Researcher: The target is 6-phosphogluconolactonase from Cupriavidus, an enzyme of the pentose phosphate pathway. Its site is a patch of helices and loops, and the binder is an 87-residue minibinder.

Target: MRQFEHASVMDQAESLAISVSHALDLVIQAKGWAVLAVSGGRSPVPMFERLRYRPIRWEAVTVTLVDERVVPPDDAASNGALVRNSLLREAAGVAAWVPLIQDAAEATQPLRAVARLNERFQQPDVVVLGMGEDGHTASLFADAPELQTALSDPNPGYLITHPSSAPHARITLNLAALLAAERTFLAIAGEKKAEVLARALEAPTPALPVSLVLARHRHGVDIFRT

Starting binder: SSEELERIDEELIEQALIVKKLLDEMEGSGDDELIDELEELMDDLRRAARELFAAMKDGTADEEEWRRRLEEFKERVERLARKVEER

Predicted structure:
Amino acid sequence: MRQFEHASVMDQAESLAISVSHALDLVIQAKGWAVLAVSGGRSPVPMFERLRYRPIRWEAVTVTLVDERVVPPDDAASNGALVRNSLLREAAGVAAWVPLIQDAAEATQPLRAVARLNERFQQPDVVVLGMGEDGHTASLFADAPELQTALSDPNPGYLITHPSSAPHARITLNLAALLAAERTFLAIAGEKKAEVLARALEAPTPALPVSLVLARHRHGVDIFRT
Amino acid sequence: SSEELERIDEELIEQALIVKKLLDEMEGSGDDELIDELEELMDDLRRAARELFAAMKDGTADEEEWRRRLEEFKERVERLARKVEER
């Protein structure tokens, strides 16, 4: 695992976009296509705005999500809406898009979305994660009833989680899927997140779900921090 | 020549970007049939671009064949663009 510390969010965003695009390029060179799974939230937007201009074979990239709020695709809380608007533009506009919730019907019956995603599961090659102040990553929350299943299922895939400390039910990649990625990146900012990261690096624990990805990823996680 | 194949590749991507703009314009329109046609064309363009790149890498790309395929894509894009404009 490698850590990269940056003086600013914009320097972090540039460095991360370069590293993500390089990882995608290597996968495309090896097998002809790549799957990129990204997290939502406002913090990755500066990176998305740089990544979309990177000169890679975007027609060979499928973009999907690490996790999604169970809401309609046009809802303000939708990770998919944010990614479509900030990443899937410019050069990256030709990339294929696989939403976790594809329409309003799936938002009311999210088990249909999970069945669709798992029936033809597309293992991410490159994963970009954030981390909460509670140590969650993806929608793997310590207070979710489904956490044990998400951590222990050996088959990469998606599941629904119902965290009590965060709004909305979520569809999320399980731990097996996060660990099976060729490259996994973690982006965090600020001292509070740095303290949580330090605790997560001390020992793997379900109480800090990100710690399990950090400890177990076969190629190590590359950490981009401010 | 390899320069002409690279130009054909660039033009395929340009056509895909045009289809992307048409899909963005049609978002929320309710015209499911036209949206499906645009998405199918986009998938075909992605597949063609990947095929051309692979063929260029292994030296098997036939310039005359790919020029013909590019012109066919341009005609399909123009036809669907007119349908979008007429809506």
């Amino acid at each position: 695992m490698r850590q990269f510390e940056h003086a600013s969010v914009m320097d972090q965003a540039e460095s991360l976009a370069i590293s993500v695009s390089h990882a995608l390029d290597l996968v495309i060179q090896a097998k002809g296509w790549a799957v990129l799974a990204v997290s939502g939230g406002r913090s990755p937007v500066p990176m998305f705005e740089r990544l979309r201009y990177r000169p890679i074979r975007w027609e060979a990239v499928t973009v999907t999500l690490v996790d999604e709020r169970v809401v309609p695709p046009d809802d303000a809380a939708s990770n998919g809406a944010l990614v479509r608007n900030s990443l899937l533009r410019e050069a990256a506009g030709v990339a294929a898009w696989v939403p976790l919730i594809q329409d309003a019907a799936e938002a009311t019956q999210p088990l249909r979305a999970v069945a669709r995603l798992n029936e033809r599961f597309q293992q991410p090659d490159v994963v970009v994660l954030g981390m909460g102040e509670d140590g969650h990553t993806a929608s793997l929350f310590a207070d979710a009833p489904e956490l044990q299943t998400a951590l222990s299922d050996p088959n990469p895939g998606y599941l629904i989680t119902h965290p009590s400390s965060a709004p909305h039910a979520r569809i999320t990649l399980n731990l097996a899927a996060l660990l099976a990625a060729e490259r996994t990146f973690l982006a965090i900012a600020g001292e509070k997140k740095a303290e949580v990261l330090a605790r997560a690096l001390e020992a793997p624990t379900p109480a800090l779900p990100v710690s399990l990805v950090l400890a177990r990823h076969r190629h190590g996680v590359d950490i981009f921090r401010t | 020549s390899s320069e002409e194949l690279e130009r054909i590749d660039e033009e395929l991507i340009e056509q895909a970007l045009i289809v992307k703009k048409l899909l963005d314009e049609m978002e929320g329109s309710g015209d499911d049939e036209l949206i499906d046609e645009l998405e199918e064309l986009m998938d075909d363009l992605r597949r063609a671009a990947r095929e051309l790149f692979a063929a260029m890498k292994d030296g098997t790309a036939d310039e005359e064949e790919w020029r013909r395929r590019l012109e066919e894509f341009k005609e399909r894009v123009e036809r669907l663009a007119r349908k979008v404009e007429e809506r």

How do they meet?

Modeller: All structures and binding outcomes here are computed predictions, not experimental measurements. The site has a charged side, around target R57 and E59, and a nonpolar side, around V94. On the binder's first helix, D9 forms a salt bridge with target R57, I13 rests against E59, A16 and L17 cover V94, and K20 lies against G93. On its second helix, R46 and R50 hydrogen-bond to the target's backbone, while A49 touches target E59 and F53 meets R57.

Researcher: What happens with D9→R and R50→H?

Modeller: Predicted binding is far weaker. Binder D9 pairs with target R57, so arginine probably turns attraction into repulsion, while histidine may not reach the target E59 backbone as R50 does. The variant has no reliable placement, and the two effects cannot be separated. The starting design remains the baseline.

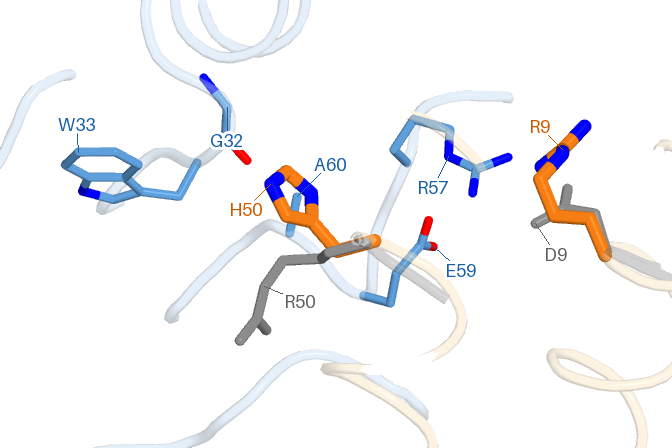
D9→R and R50→H laid onto the earlier pose, with old side chains gray, new ones orange, and target residues, including R57, E59 and A60, blue. Throughout, dashed lines are the polar contacts of just the one model drawn; only those that persist from model to model count as bonds in the text.

Researcher: And K20→T on its own?

Modeller: Predicted affinity is much lower, so lysine stays. Binder K20 lies against target G93, and a short, branched threonine may fail to span that gap. This is an inference, since the variant's position on the target is uncertain.

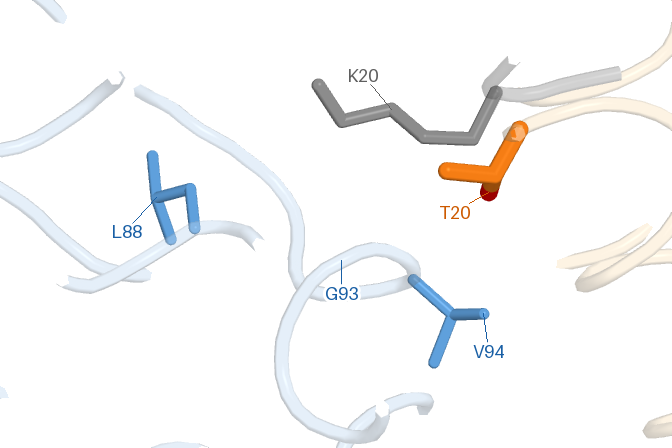
K20→T near target L88, G93 and V94.

Researcher: How about I13→F with A54→R?

Modeller: The pair is expected to help, and both changes enter the baseline. Binder position 13 moves from target E59 to A91 and V94, plausibly better company for a hydrophobic side chain. Binder R50 also stops packing against E59. Position 54 has no lasting target contact before or after, though neither change is isolated here.

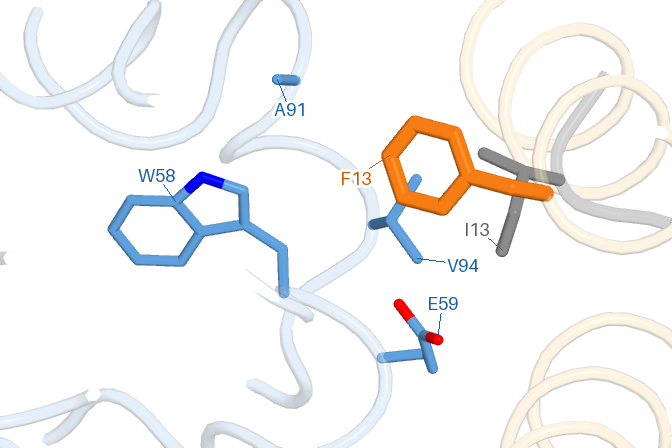
I13→F among target W58, E59, A91 and V94.

Researcher: What do D9→N and K57→H do in the binder?

Modeller: The modelled interaction gets much weaker, and neither is kept. In the baseline, binder D9 pairs with target R57, and binder K57 hydrogen-bonds to the backbone of target Q29. Asparagine lacks the charge and histidine the reach, so either could matter, but no dependable arrangement emerges.

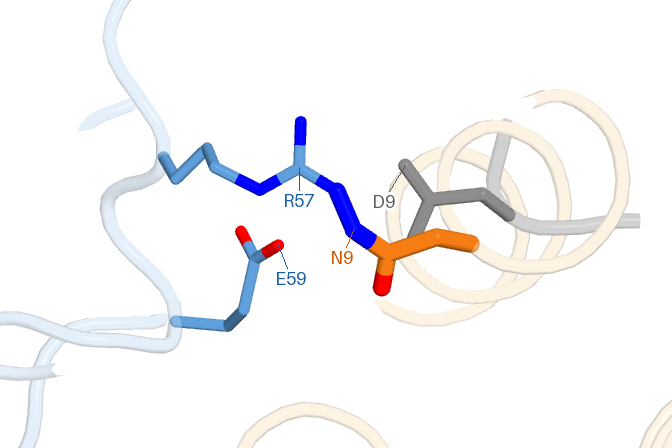
D9→N beside target R57 and E59.

Researcher: What about A49→G?

Modeller: Predicted affinity is higher, and G49 joins the baseline. This binder position keeps its backbone hydrogen bond to target R57 but no longer touches E59. Meanwhile, binder F13 gains contact with target W58, and binder R50 packs against E59 again. Removing the methyl group may let the helices settle more snugly, outweighing glycine's usual cost to a helix.

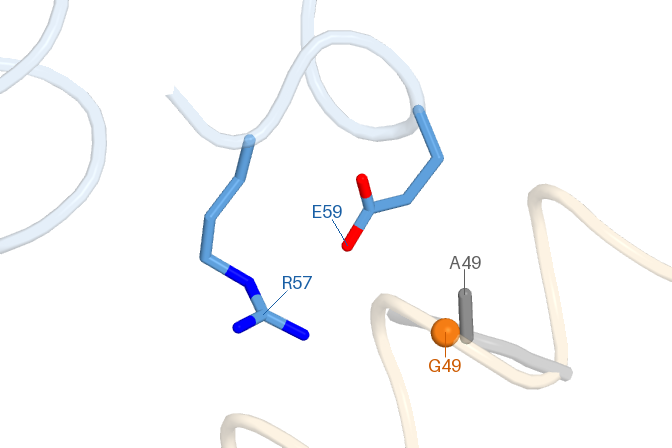
A49→G beside target R57 and E59.

Researcher: And S1→V?

Modeller: Predicted binding is about the same, and the baseline keeps serine. At the binder's N-terminal tip, neither residue makes a persistent contact with the target.

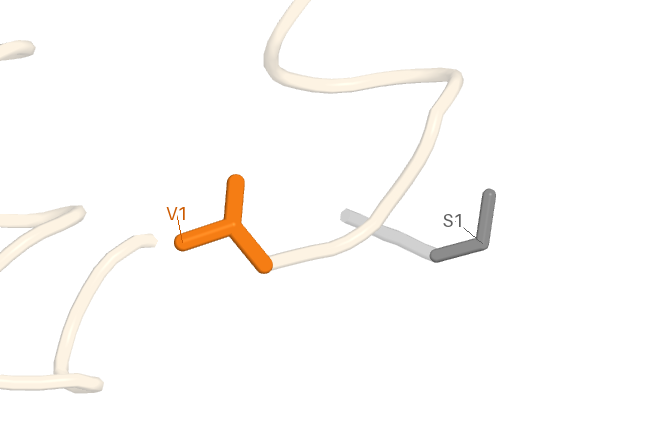
S1→V with the old binder laid onto the new pose and no target residue close enough to draw.

Researcher: How does F53→M fare?

Modeller: It is expected to hurt, so F53 stays. The binder's ring lies across target I28, Q29 and R57, whereas methionine keeps I28 and R57 but loses Q29. A broad, flat side chain seems to cover this surface better than a narrow, flexible one.

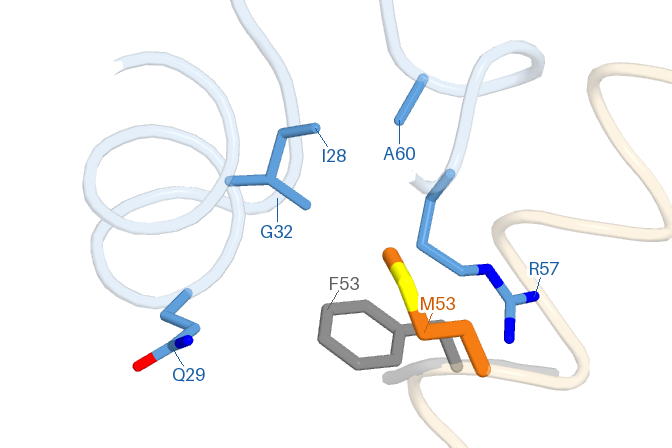
F53→M near target I28, Q29 and R57.

Researcher: What comes of K20→F with D24→G?

Modeller: Predicted affinity is far lower, and the baseline stands. There, binder K20 touches target G93 and hydrogen-bonds to the L88 backbone, despite the like charge of target R89 nearby. Binder D24 forms a salt bridge with that arginine. Neither replacement can supply those polar side-chain contacts, which may be why the variant cannot be placed with confidence.

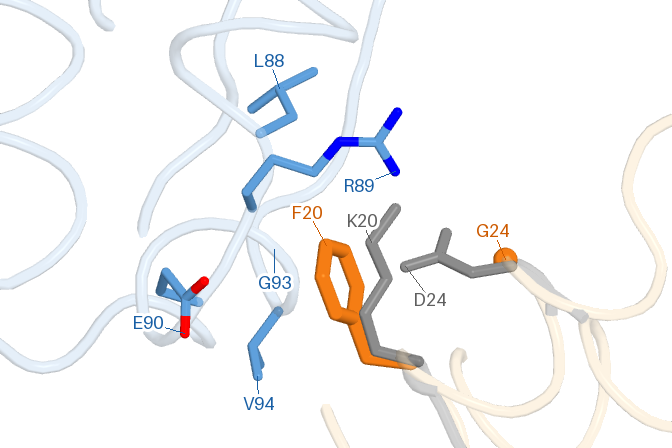
K20→F and D24→G laid onto the earlier pose, near target L88, R89 and G93.

Researcher: And K20→N with G49→K?

Modeller: Predicted binding is much weaker, so both are dropped. Asparagine may be too short for binder K20's bond to target L88, and lysine at 49 adds bulk and positive charge beside target R57. With the binder's placement uncertain, both explanations are tentative.

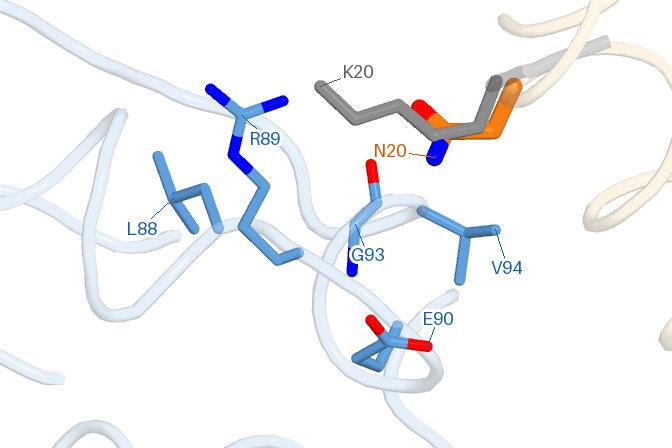
K20→N near target L88, R89 and G93.

Researcher: What does L17→I do?

Modeller: The modelled interaction is essentially unchanged, and leucine stays. Both binder side chains rest against target V94, suggesting that this hydrophobic contact tolerates either branching pattern.

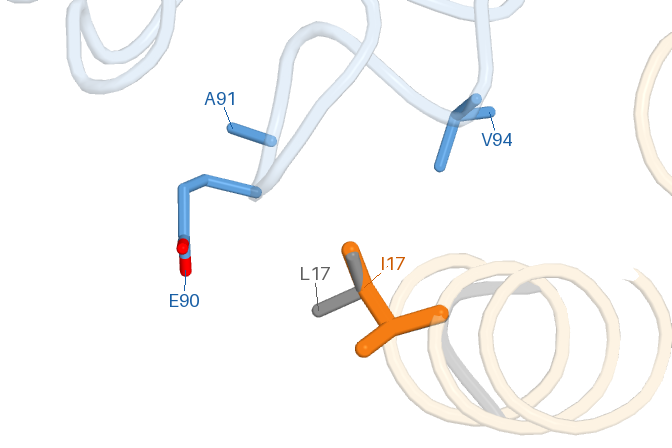
L17→I near target E90, A91 and V94.

Researcher: How about D9→E with F13→Y?

Modeller: Together they are expected to hurt a great deal, and neither is adopted. Binder E9 keeps the salt bridge with target R57 and remains near the like-charged E59. Binder Y13 still touches target V94 and gains a hydrogen bond to the A91 backbone, but gives up packing against W58 and A91. Binder F53 also loses target I28.

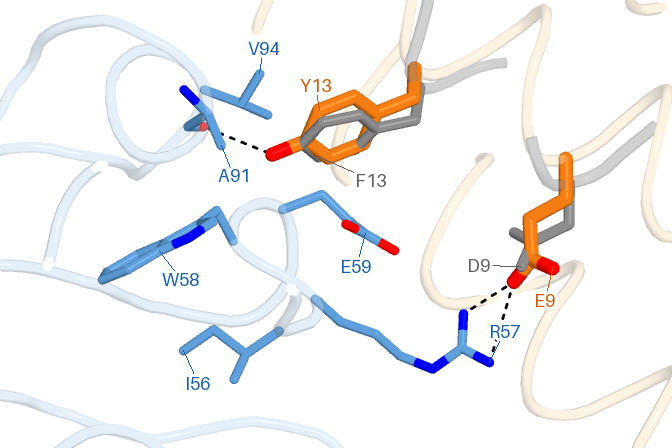
D9→E and F13→Y near target R57, W58, E59, A91 and V94.

Researcher: And F13→Y alone?

Modeller: Predicted affinity is lower, so the baseline keeps F13. Tyrosine again trades packing against target W58 and A91 for the backbone hydrogen bond, apparently a poor exchange. The loss is smaller than with D9→E included, suggesting that the longer acid carries a cost in that pair despite its intact salt bridge.

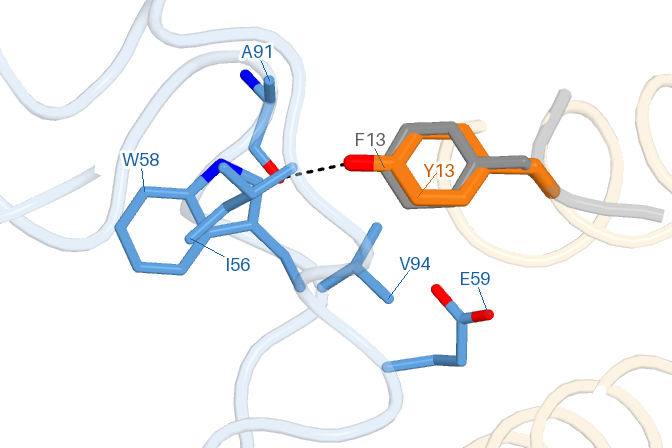
F13→Y among target W58, A91 and V94.

Researcher: What about K20→N with R50→A?

Modeller: The modelled interaction gets far weaker, leaving the baseline as it is. Binder K20 and R50 bond to the backbone of target L88 and E59 respectively, and R50 also leans on E59 and A60. Shortening both plausibly releases two anchors, although the variant's geometry is too uncertain to show it.

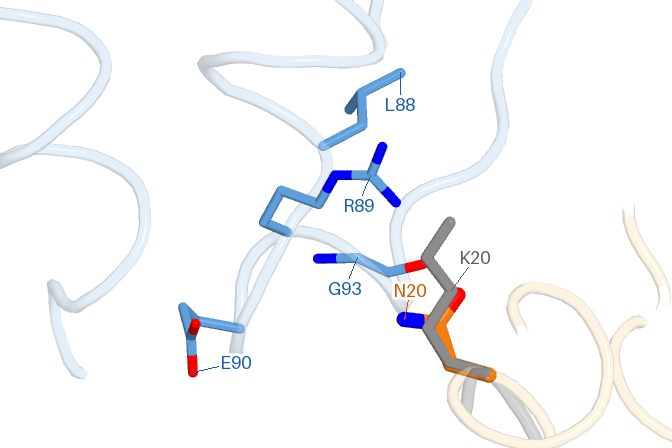
K20→N laid onto the earlier pose, near target L88, R89 and G93.

Researcher: How do F13→K and K20→L fare?

Modeller: Predicted binding is far weaker, and both are set aside. Binder K13 loses the ring's contacts with target W58, A91 and V94 and brings a positive charge near R57. Binder L20 still touches target G93 but loses the bond to L88. Escaping the like charge of target R89 apparently does not compensate.

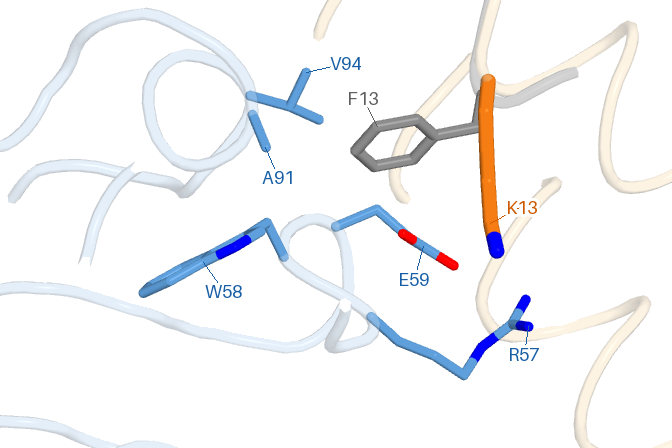
F13→K near target R57, W58, A91 and V94.

Researcher: And F13→R with M42→I?

Modeller: This variant is expected to hurt and is not kept. Binder R13 gains a salt bridge with target E59, but sits near the like-charged R57 and loses the ring's packing. Binder I42 loses methionine's faint touch on target V94. Binder G49's bond to R57 and binder R50's packing against E59 also go. The new salt bridge seems insufficient to offset all this.

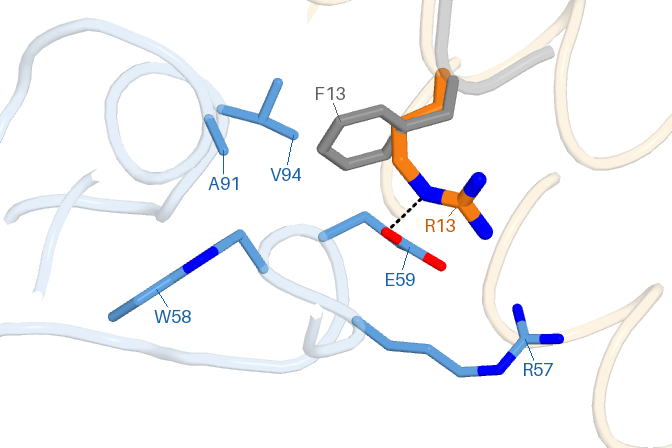
F13→R near target R57, W58, E59 and V94.

Researcher: What happens with F13→I and R79→E?

Modeller: Predicted affinity is lower, so the baseline holds. Binder I13 only grazes target E59, leaving W58, A91 and V94. Position 79, on the binder's third helix, makes no consistent target contact with either side chain.

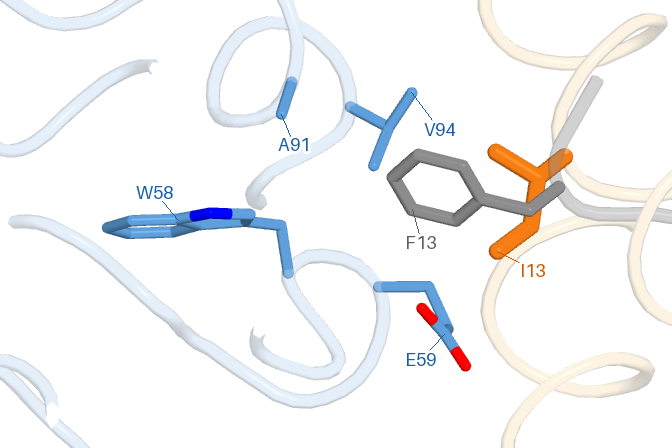
F13→I near target W58, E59, A91 and V94.

Researcher: And F13→I by itself?

Modeller: The modelled interaction gets weaker, so F13 stays. Isoleucine rests against target E59 instead of the nonpolar patch, and binder F53 loses target I28. The loss therefore does not require R79→E. Since binder R54 is still present, this also supports crediting phenylalanine in the earlier gain.

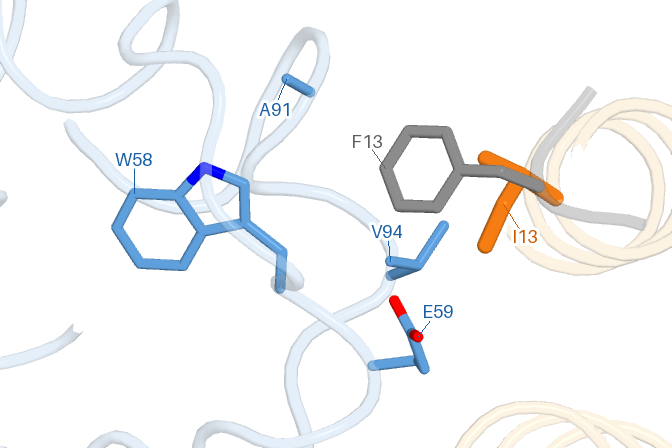
F13→I alone, with target W58, E59, A91 and V94.

Researcher: What about L17→F with R46→A?

Modeller: Predicted binding is much weaker, and neither change is retained. Binder R46 hydrogen-bonds to the backbone of target V94 and A95 and lies against E59 and A96, a span alanine cannot cover. Phenylalanine at 17 might also crowd target V94. No trustworthy placement emerges, and either change could be responsible.

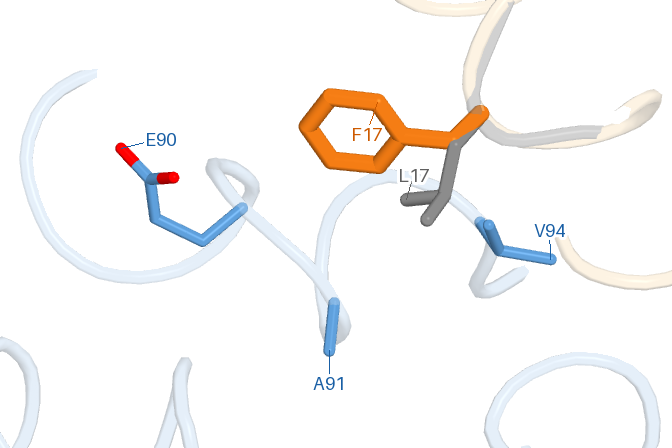
L17→F laid onto the earlier pose, near target E90, A91 and V94.

Researcher: Which design is best overall?

Modeller: The one carrying I13→F, A49→G and A54→R. Its predicted binding is far stronger than the starting design's, and its interface is modelled with confidence.

Final binder: SSEELERIDEELFEQALIVKKLLDEMEGSGDDELIDELEELMDDLRRAGRELFRAMKDGTADEEEWRRRLEEFKERVERLARKVEER

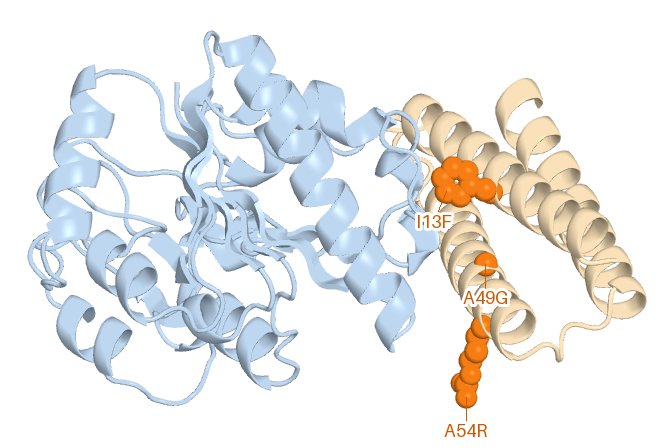
The final complex, with the target pale blue, the binder pale orange and side chains that differ from the start as orange spheres.

Researcher: So what does this target want from a binder?

Modeller: The predictions favor phenylalanine at binder position 13, against target W58, A91 and V94, and at 53, across target I28, Q29 and R57. They favor glycine at 49, where the binder's backbone meets target R57. Binder A16 and L17 cover target V94, with isoleucine serving about as well at 17.

Around that core, they favor lysine at binder position 20, reaching the target L88 backbone. The best design also pairs binder D9 and D24 with target R57 and R89, and uses long donors, binder R46, R50 and K57, to bond to the target's backbone. Evidence for those acids and donors comes only from combined changes, so their individual weights are uncertain.

The predictions argue against tyrosine, isoleucine or, less certainly, a positive charge at 13, against methionine at 53, and against shortening the side chains that reach the target's backbone. Here, a new hydrogen bond or salt bridge is not expected to repay the loss of well-fitted aromatic packing.